Q: The target is the eukaryotic N-terminal methionine acetyltransferase NatC, or part of it: MPEITYAPYTPTLEPSQLESIRTLISSDLSEPYSIYVYRYFLYQWGDLCYMAMSEDKMIGVVVSKLETHRGGPLRGYIAMLAVKQEYRGRGIATNLVKMAIKAMIERDADEVALETEITNTAAMRLYEGLGFLRSKRLHRYYLNGNSAFRLVLPLKSQVPAHAHGRGYLEEGEDEEGCCGHDHEHGEGGHEHVH

The starting binder is a nanobody, numbered sequentially along its chain: QLQLVESGGGLVQPGGSLRLSCEASGFTSGILKTGWYRQAPGKQRELVAFIFRSGRTNYADSVKGRFTISRDNAKNTVYLQMNSLRPEDTAIYYCAADSIYEPGTTFYWGKGTPVTVSS

How does it sit?

A: All structures and binding effects here are computed estimates, untested by experiment. CDR3 lies against a target helix: binder Asp98 forms a salt bridge with target Lys98, which also hydrogen-bonds to the backbone of binder Ser99, Glu102 and Gly104. Binder Ile100 and Tyr101 rest on that helix. In CDR1, Lys33 hydrogen-bonds to the backbone of target Gly129, while CDR2 covers target Leu130, Gly131, Leu133 and Pro154.

Q: Is Asn58Lys in CDR2 favourable for binding?

A: It is predicted to be strongly unfavourable. Asn58 has no stable target contact and the mutant cannot be placed reliably, so contacts don't explain the loss.

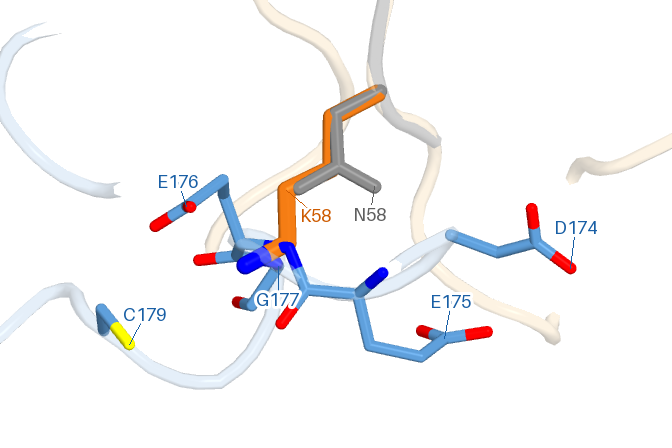
Asn58Lys overlaid on the earlier pose near target Asp174, Glu175 and Glu176, with the old side chain gray, the new orange and target residues blue. Only one of the repeated predictions is pictured each time, with dashes for its possible hydrogen bonds; the discussion ignores those that don't recur across predictions.

Q: What is the expected outcome of Ile100Phe in CDR3?

A: Probably diminished binding. Isoleucine nestles against target Lys98, Ile101 and Lys102. The mutant's pose is uncertain; an aromatic ring may be too bulky here.

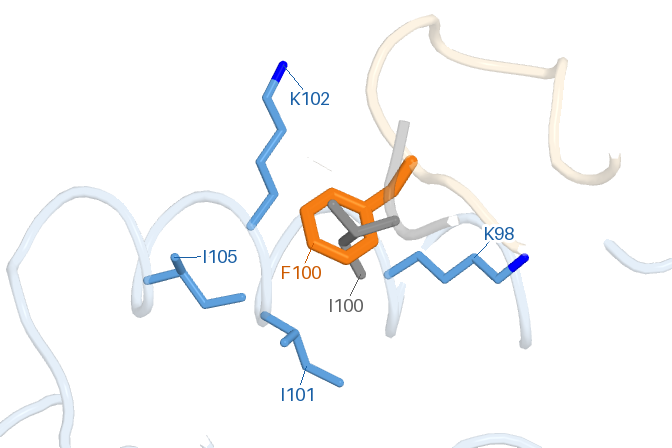
Ile100Phe with target Lys98, Ile101, Lys102 and Ile105.

Q: Does the Asp98Gln mutant gain or lose affinity?

A: It loses much of its predicted affinity and has no dependable pose. Neutral glutamine cannot form the salt bridge to target Lys98, suggesting that this charge pair anchors CDR3.

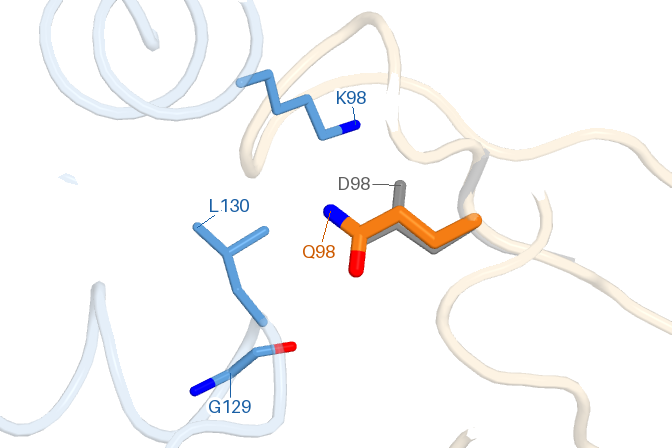
Asp98Gln overlaid on the earlier pose, with target Lys98, Gly129 and Leu130.

Q: Does Thr105Pro in CDR3 raise binding?

A: No, it lowers predicted binding. Thr105 makes no lasting contact, and the mutant's placement is unclear. Proline may restrict the loop's backbone unhelpfully.

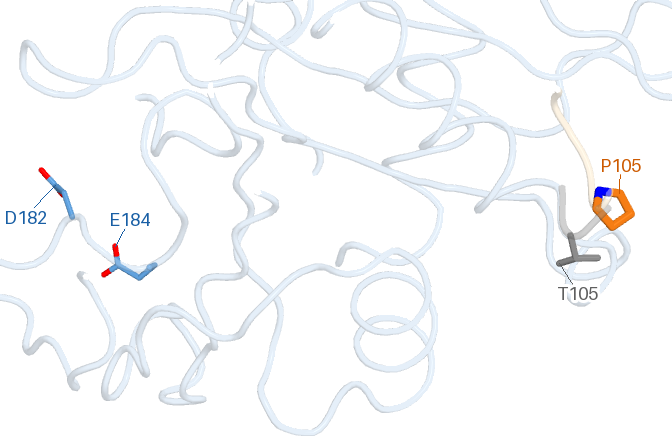
Thr105Pro with target Asp182 and Glu184.

Q: True or false: Arg53Ile in CDR2 plus Glu102Lys in CDR3 would boost affinity.

A: True, predicted affinity goes up, making this the best design so far. Position 53 trades a hydrogen bond to target Leu155's backbone for nonpolar packing against that residue. Binder position 102 reverses charge but keeps its backbone bond to target Lys98. The pose shifts, and binder Arg56 gains a hydrogen bond to target Glu128's backbone. Both mutations carry forward, though neither can be credited alone.

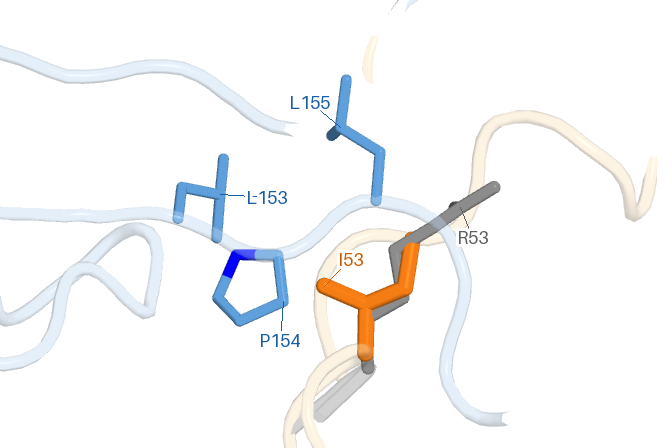
Arg53Ile with target Leu153, Pro154 and Leu155.

Q: On that background, is Thr105Val favourable or unfavourable?

A: Unfavourable, in the prediction. Threonine grazes target Thr94; valine, lacking the hydroxyl, grazes target Lys98. The binder shifts, and its Pro103 meets target Tyr6 and Met99. However, its Phe52 leaves target Leu130, its Lys102 loses the backbone bond, and its Arg56 switches from target Glu128 to Gly131.

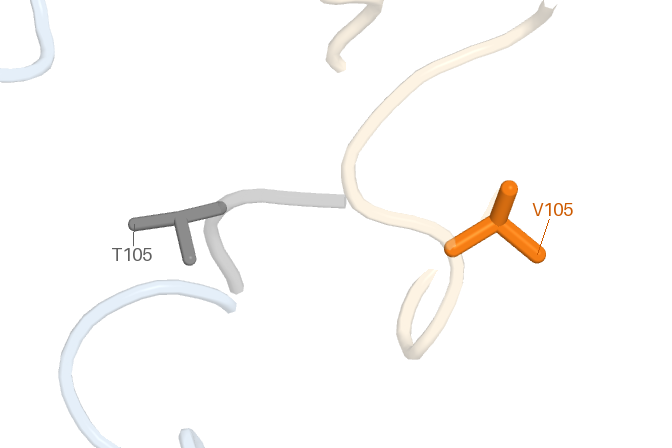
Thr105Val, with the old binder overlaid on the new pose.

Q: What should be expected from Lys33Arg in CDR1?

A: Probably much weaker binding, with no reliable pose. Arginine keeps the charge, but its broader tip may not fit where lysine bonds to target Gly129's backbone.

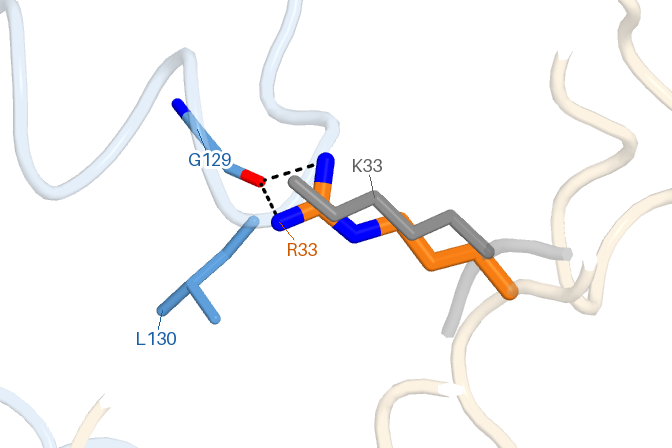
Lys33Arg with target Gly129 and Leu130.

Q: Does neighbouring Leu32Gln gain or lose affinity?

A: It loses heavily in the model. Leucine lightly touches target Lys98 and Leu130, while the mutant cannot be placed with confidence. A polar amide may suit this spot poorly.

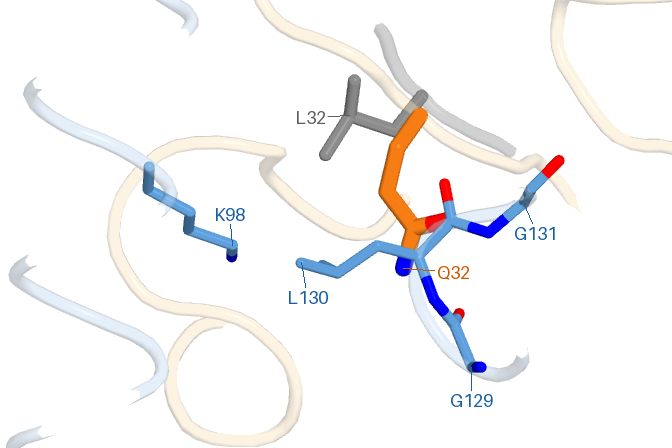
Leu32Gln overlaid on the earlier pose, with target Lys98 and Leu130.

Q: Does Ser54Gly in CDR2, together with Thr105Val, raise binding?

A: No, predicted binding falls. Serine rests against target Pro154, whereas glycine only skims target residues 154 to 158. Valine again grazes target Lys98. Despite new packing elsewhere, binder Arg56 and Lys102 lose their hydrogen bonds, and Ile100 leaves target Ile101. Thr105Val is unfavourable alone, so glycine's share is unclear.

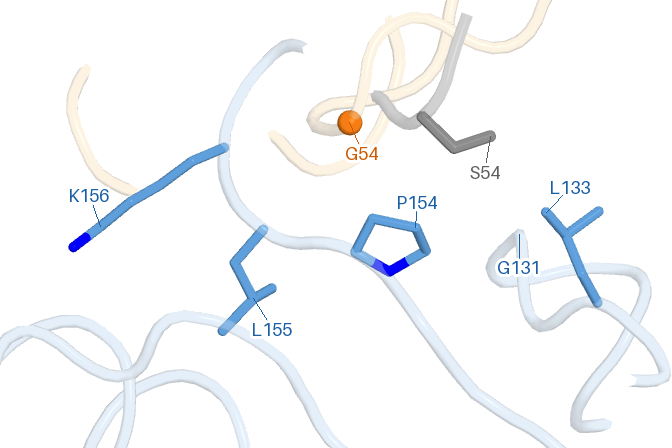
Ser54Gly with target Pro154, Leu155 and Lys156.

Q: True or false: Tyr101Glu with Pro103Ser in CDR3 would boost affinity.

A: False; computed affinity drops sharply. Tyrosine lies against target Lys102 and proline brushes target Asn95, but neither replacement holds a contact, and the pose moves. Losing the aromatic surface may matter, although the two effects can't be separated.

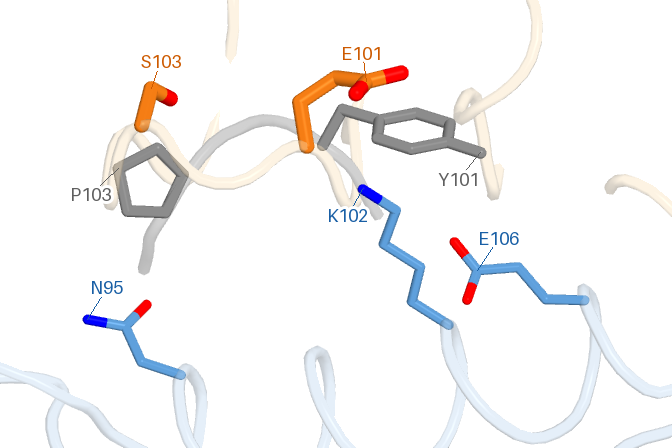
Tyr101Glu and Pro103Ser with target Asn95, Lys102 and Glu106.

Q: Is Leu32Arg with Arg56Ser favourable?

A: It is predicted to be very unfavourable, leaving the pose uncertain. Position 32 puts a charge where leucine brushes target Lys98 and Leu130. Serine is probably too short to reproduce Arg56's contacts with target Glu128 and Leu133. Either could be responsible.

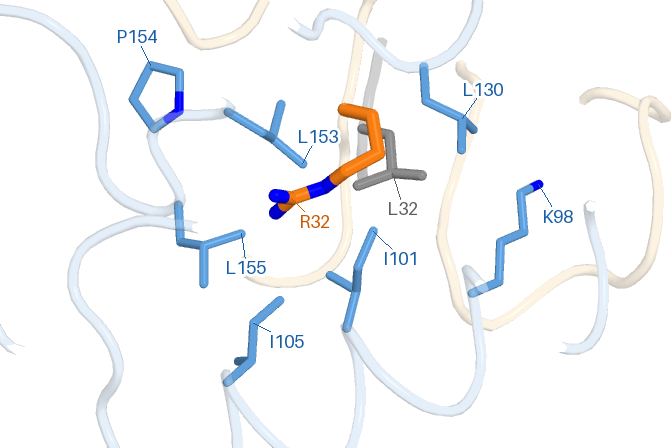
Leu32Arg with target Lys98, Ile101 and Leu130.

Q: What is the expected outcome of Pro103Leu?

A: Probably unchanged binding. A glancing contact with target Asn95 gives way to hydrophobic packing against target Met99, without evident benefit. Proline stays.

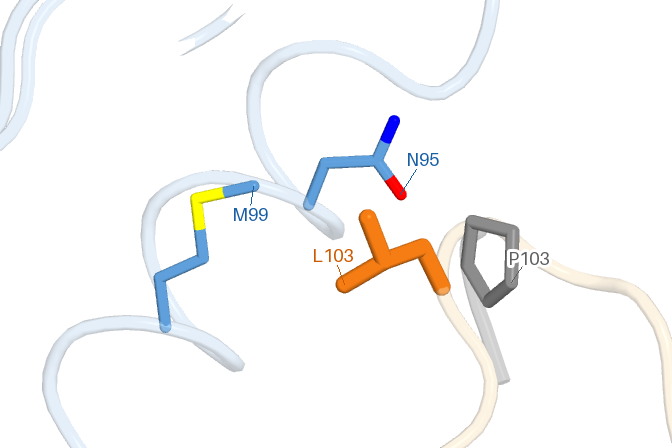
Pro103Leu with target Asn95 and Met99.

Q: Does Thr106Gly in CDR3 gain or lose affinity?

A: It gains predicted affinity and joins the best design so far. Thr106 has no steady partner, and glycine only grazes target Lys98, but binder Thr105 now settles against target Thr94. Glycine's flexibility may let the loop lie closer.

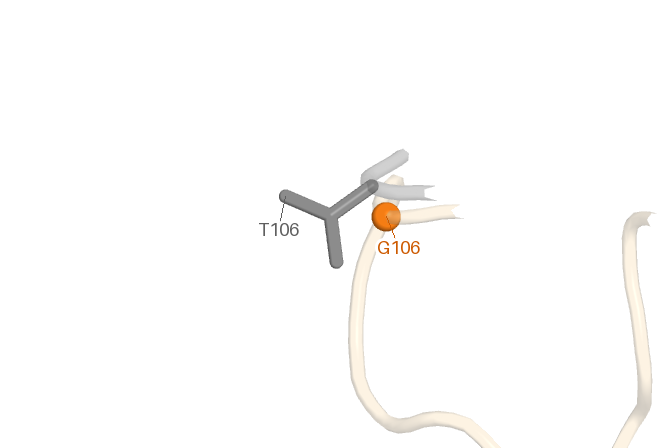
Close-up of Thr106Gly.

Q: Does Phe52Tyr with Ile53Arg raise binding?

A: No, it lowers modelled binding. Phenylalanine covers target Leu130 and Gly131; the more polar tyrosine keeps only Gly131. Arginine regains its bond to target Leu155's backbone but gives up isoleucine's packing against target Leu155 and Lys156. Binder Leu32 also loses its hold on target Leu130. Reduced nonpolar contact plausibly explains the pair's result.

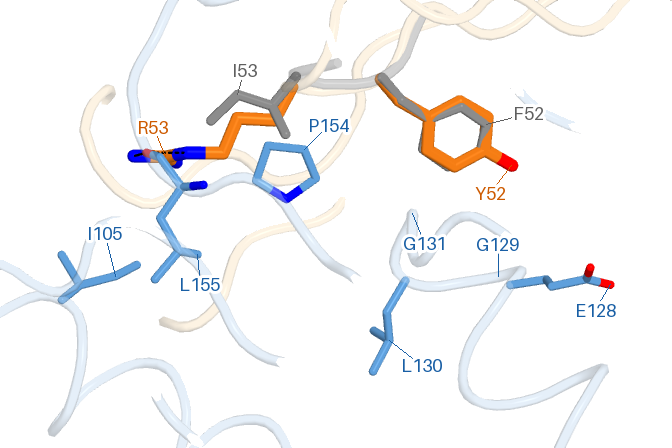
Phe52Tyr and Ile53Arg with target Leu130, Gly131 and Leu155.

Q: True or false: Leu32Ala would boost affinity.

A: False; predicted affinity falls steeply, and no trustworthy pose emerges. In the best design so far, Leu32 sits against target Leu130. Together with the glutamine and arginine mutants, this suggests a need for a sizeable nonpolar side chain.

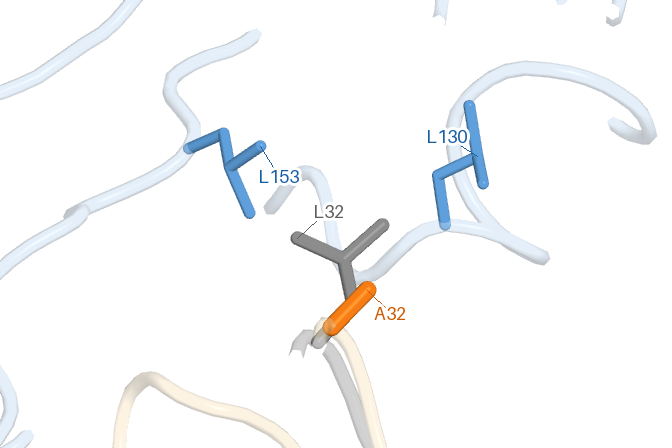
Leu32Ala with target Leu130 and Leu153.

Q: Is Arg56His in CDR2 favourable or unfavourable?

A: Neither; it looks neutral in the prediction. Both side chains lean on target Leu133, so that packing may matter more than arginine's charge. Arginine stays.

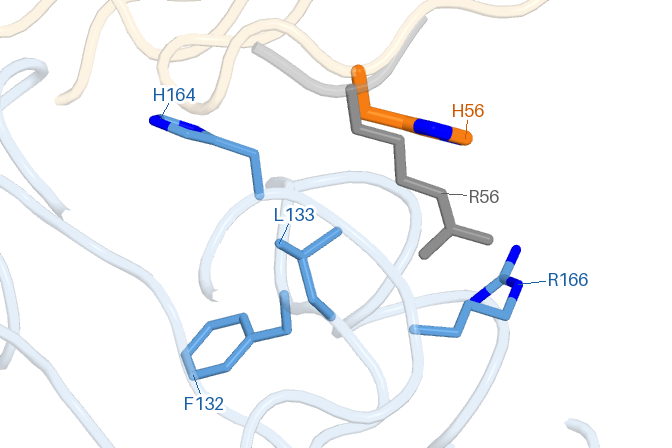
Arg56His with target Phe132, Leu133, His164 and Arg166.

Q: What should be expected from Ile100Val?

A: Probably improved binding, and the mutation is kept. Isoleucine contacts target Lys98, Ile101, Lys102 and Ile105; valine retains all but Lys98. Since phenylalanine fares worse here, a compact hydrophobic group may fit the helix more comfortably.

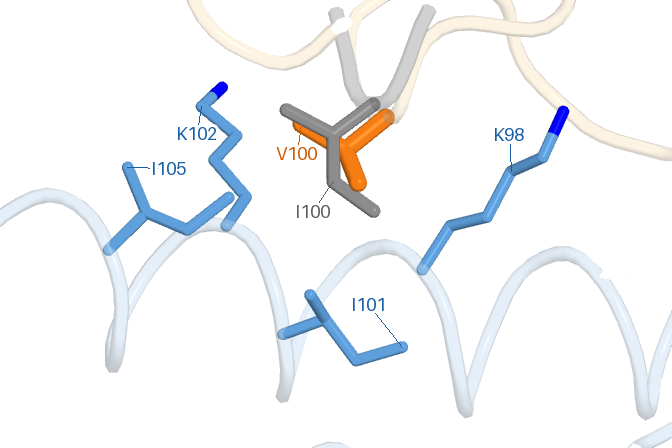
Ile100Val with target Lys98, Ile101, Lys102 and Ile105.

Q: Which design is best overall?

A: The one combining Arg53Ile, Ile100Val, Glu102Lys and Thr106Gly, which has a confidently modelled interface and is predicted to bind far better than the start: QLQLVESGGGLVQPGGSLRLSCEASGFTSGILKTGWYRQAPGKQRELVAFIFISGRTNYADSVKGRFTISRDNAKNTVYLQMNSLRPEDTAIYYCAADSVYKPGTGFYWGKGTPVTVSS

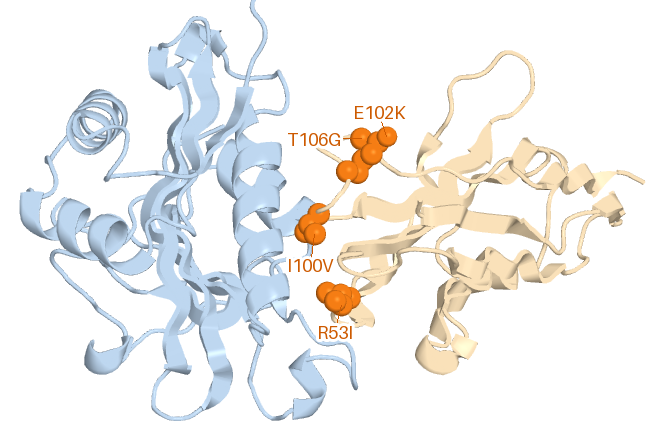
The final complex, with the target pale blue, the binder pale orange and side chains differing from the start as orange spheres.

Q: What does this target want from a binder?

A: The predictions favour an acidic Asp98 and the CDR3 backbone holding target Lys98, with compact Val100 and aromatic Tyr101 along the same helix, and Thr105 followed by flexible Gly106. Binder Lys33 supplies a hydrogen bond to target Gly129. Nonpolar Leu32, Phe52 and Ile53 cover target Leu130 and Leu155, while arginine or histidine at 56 meets target Leu133.

They argue against neutralising binder position 98, enlarging 100, replacing Lys33 with arginine, making 32 small or polar, or putting proline or valine at 105.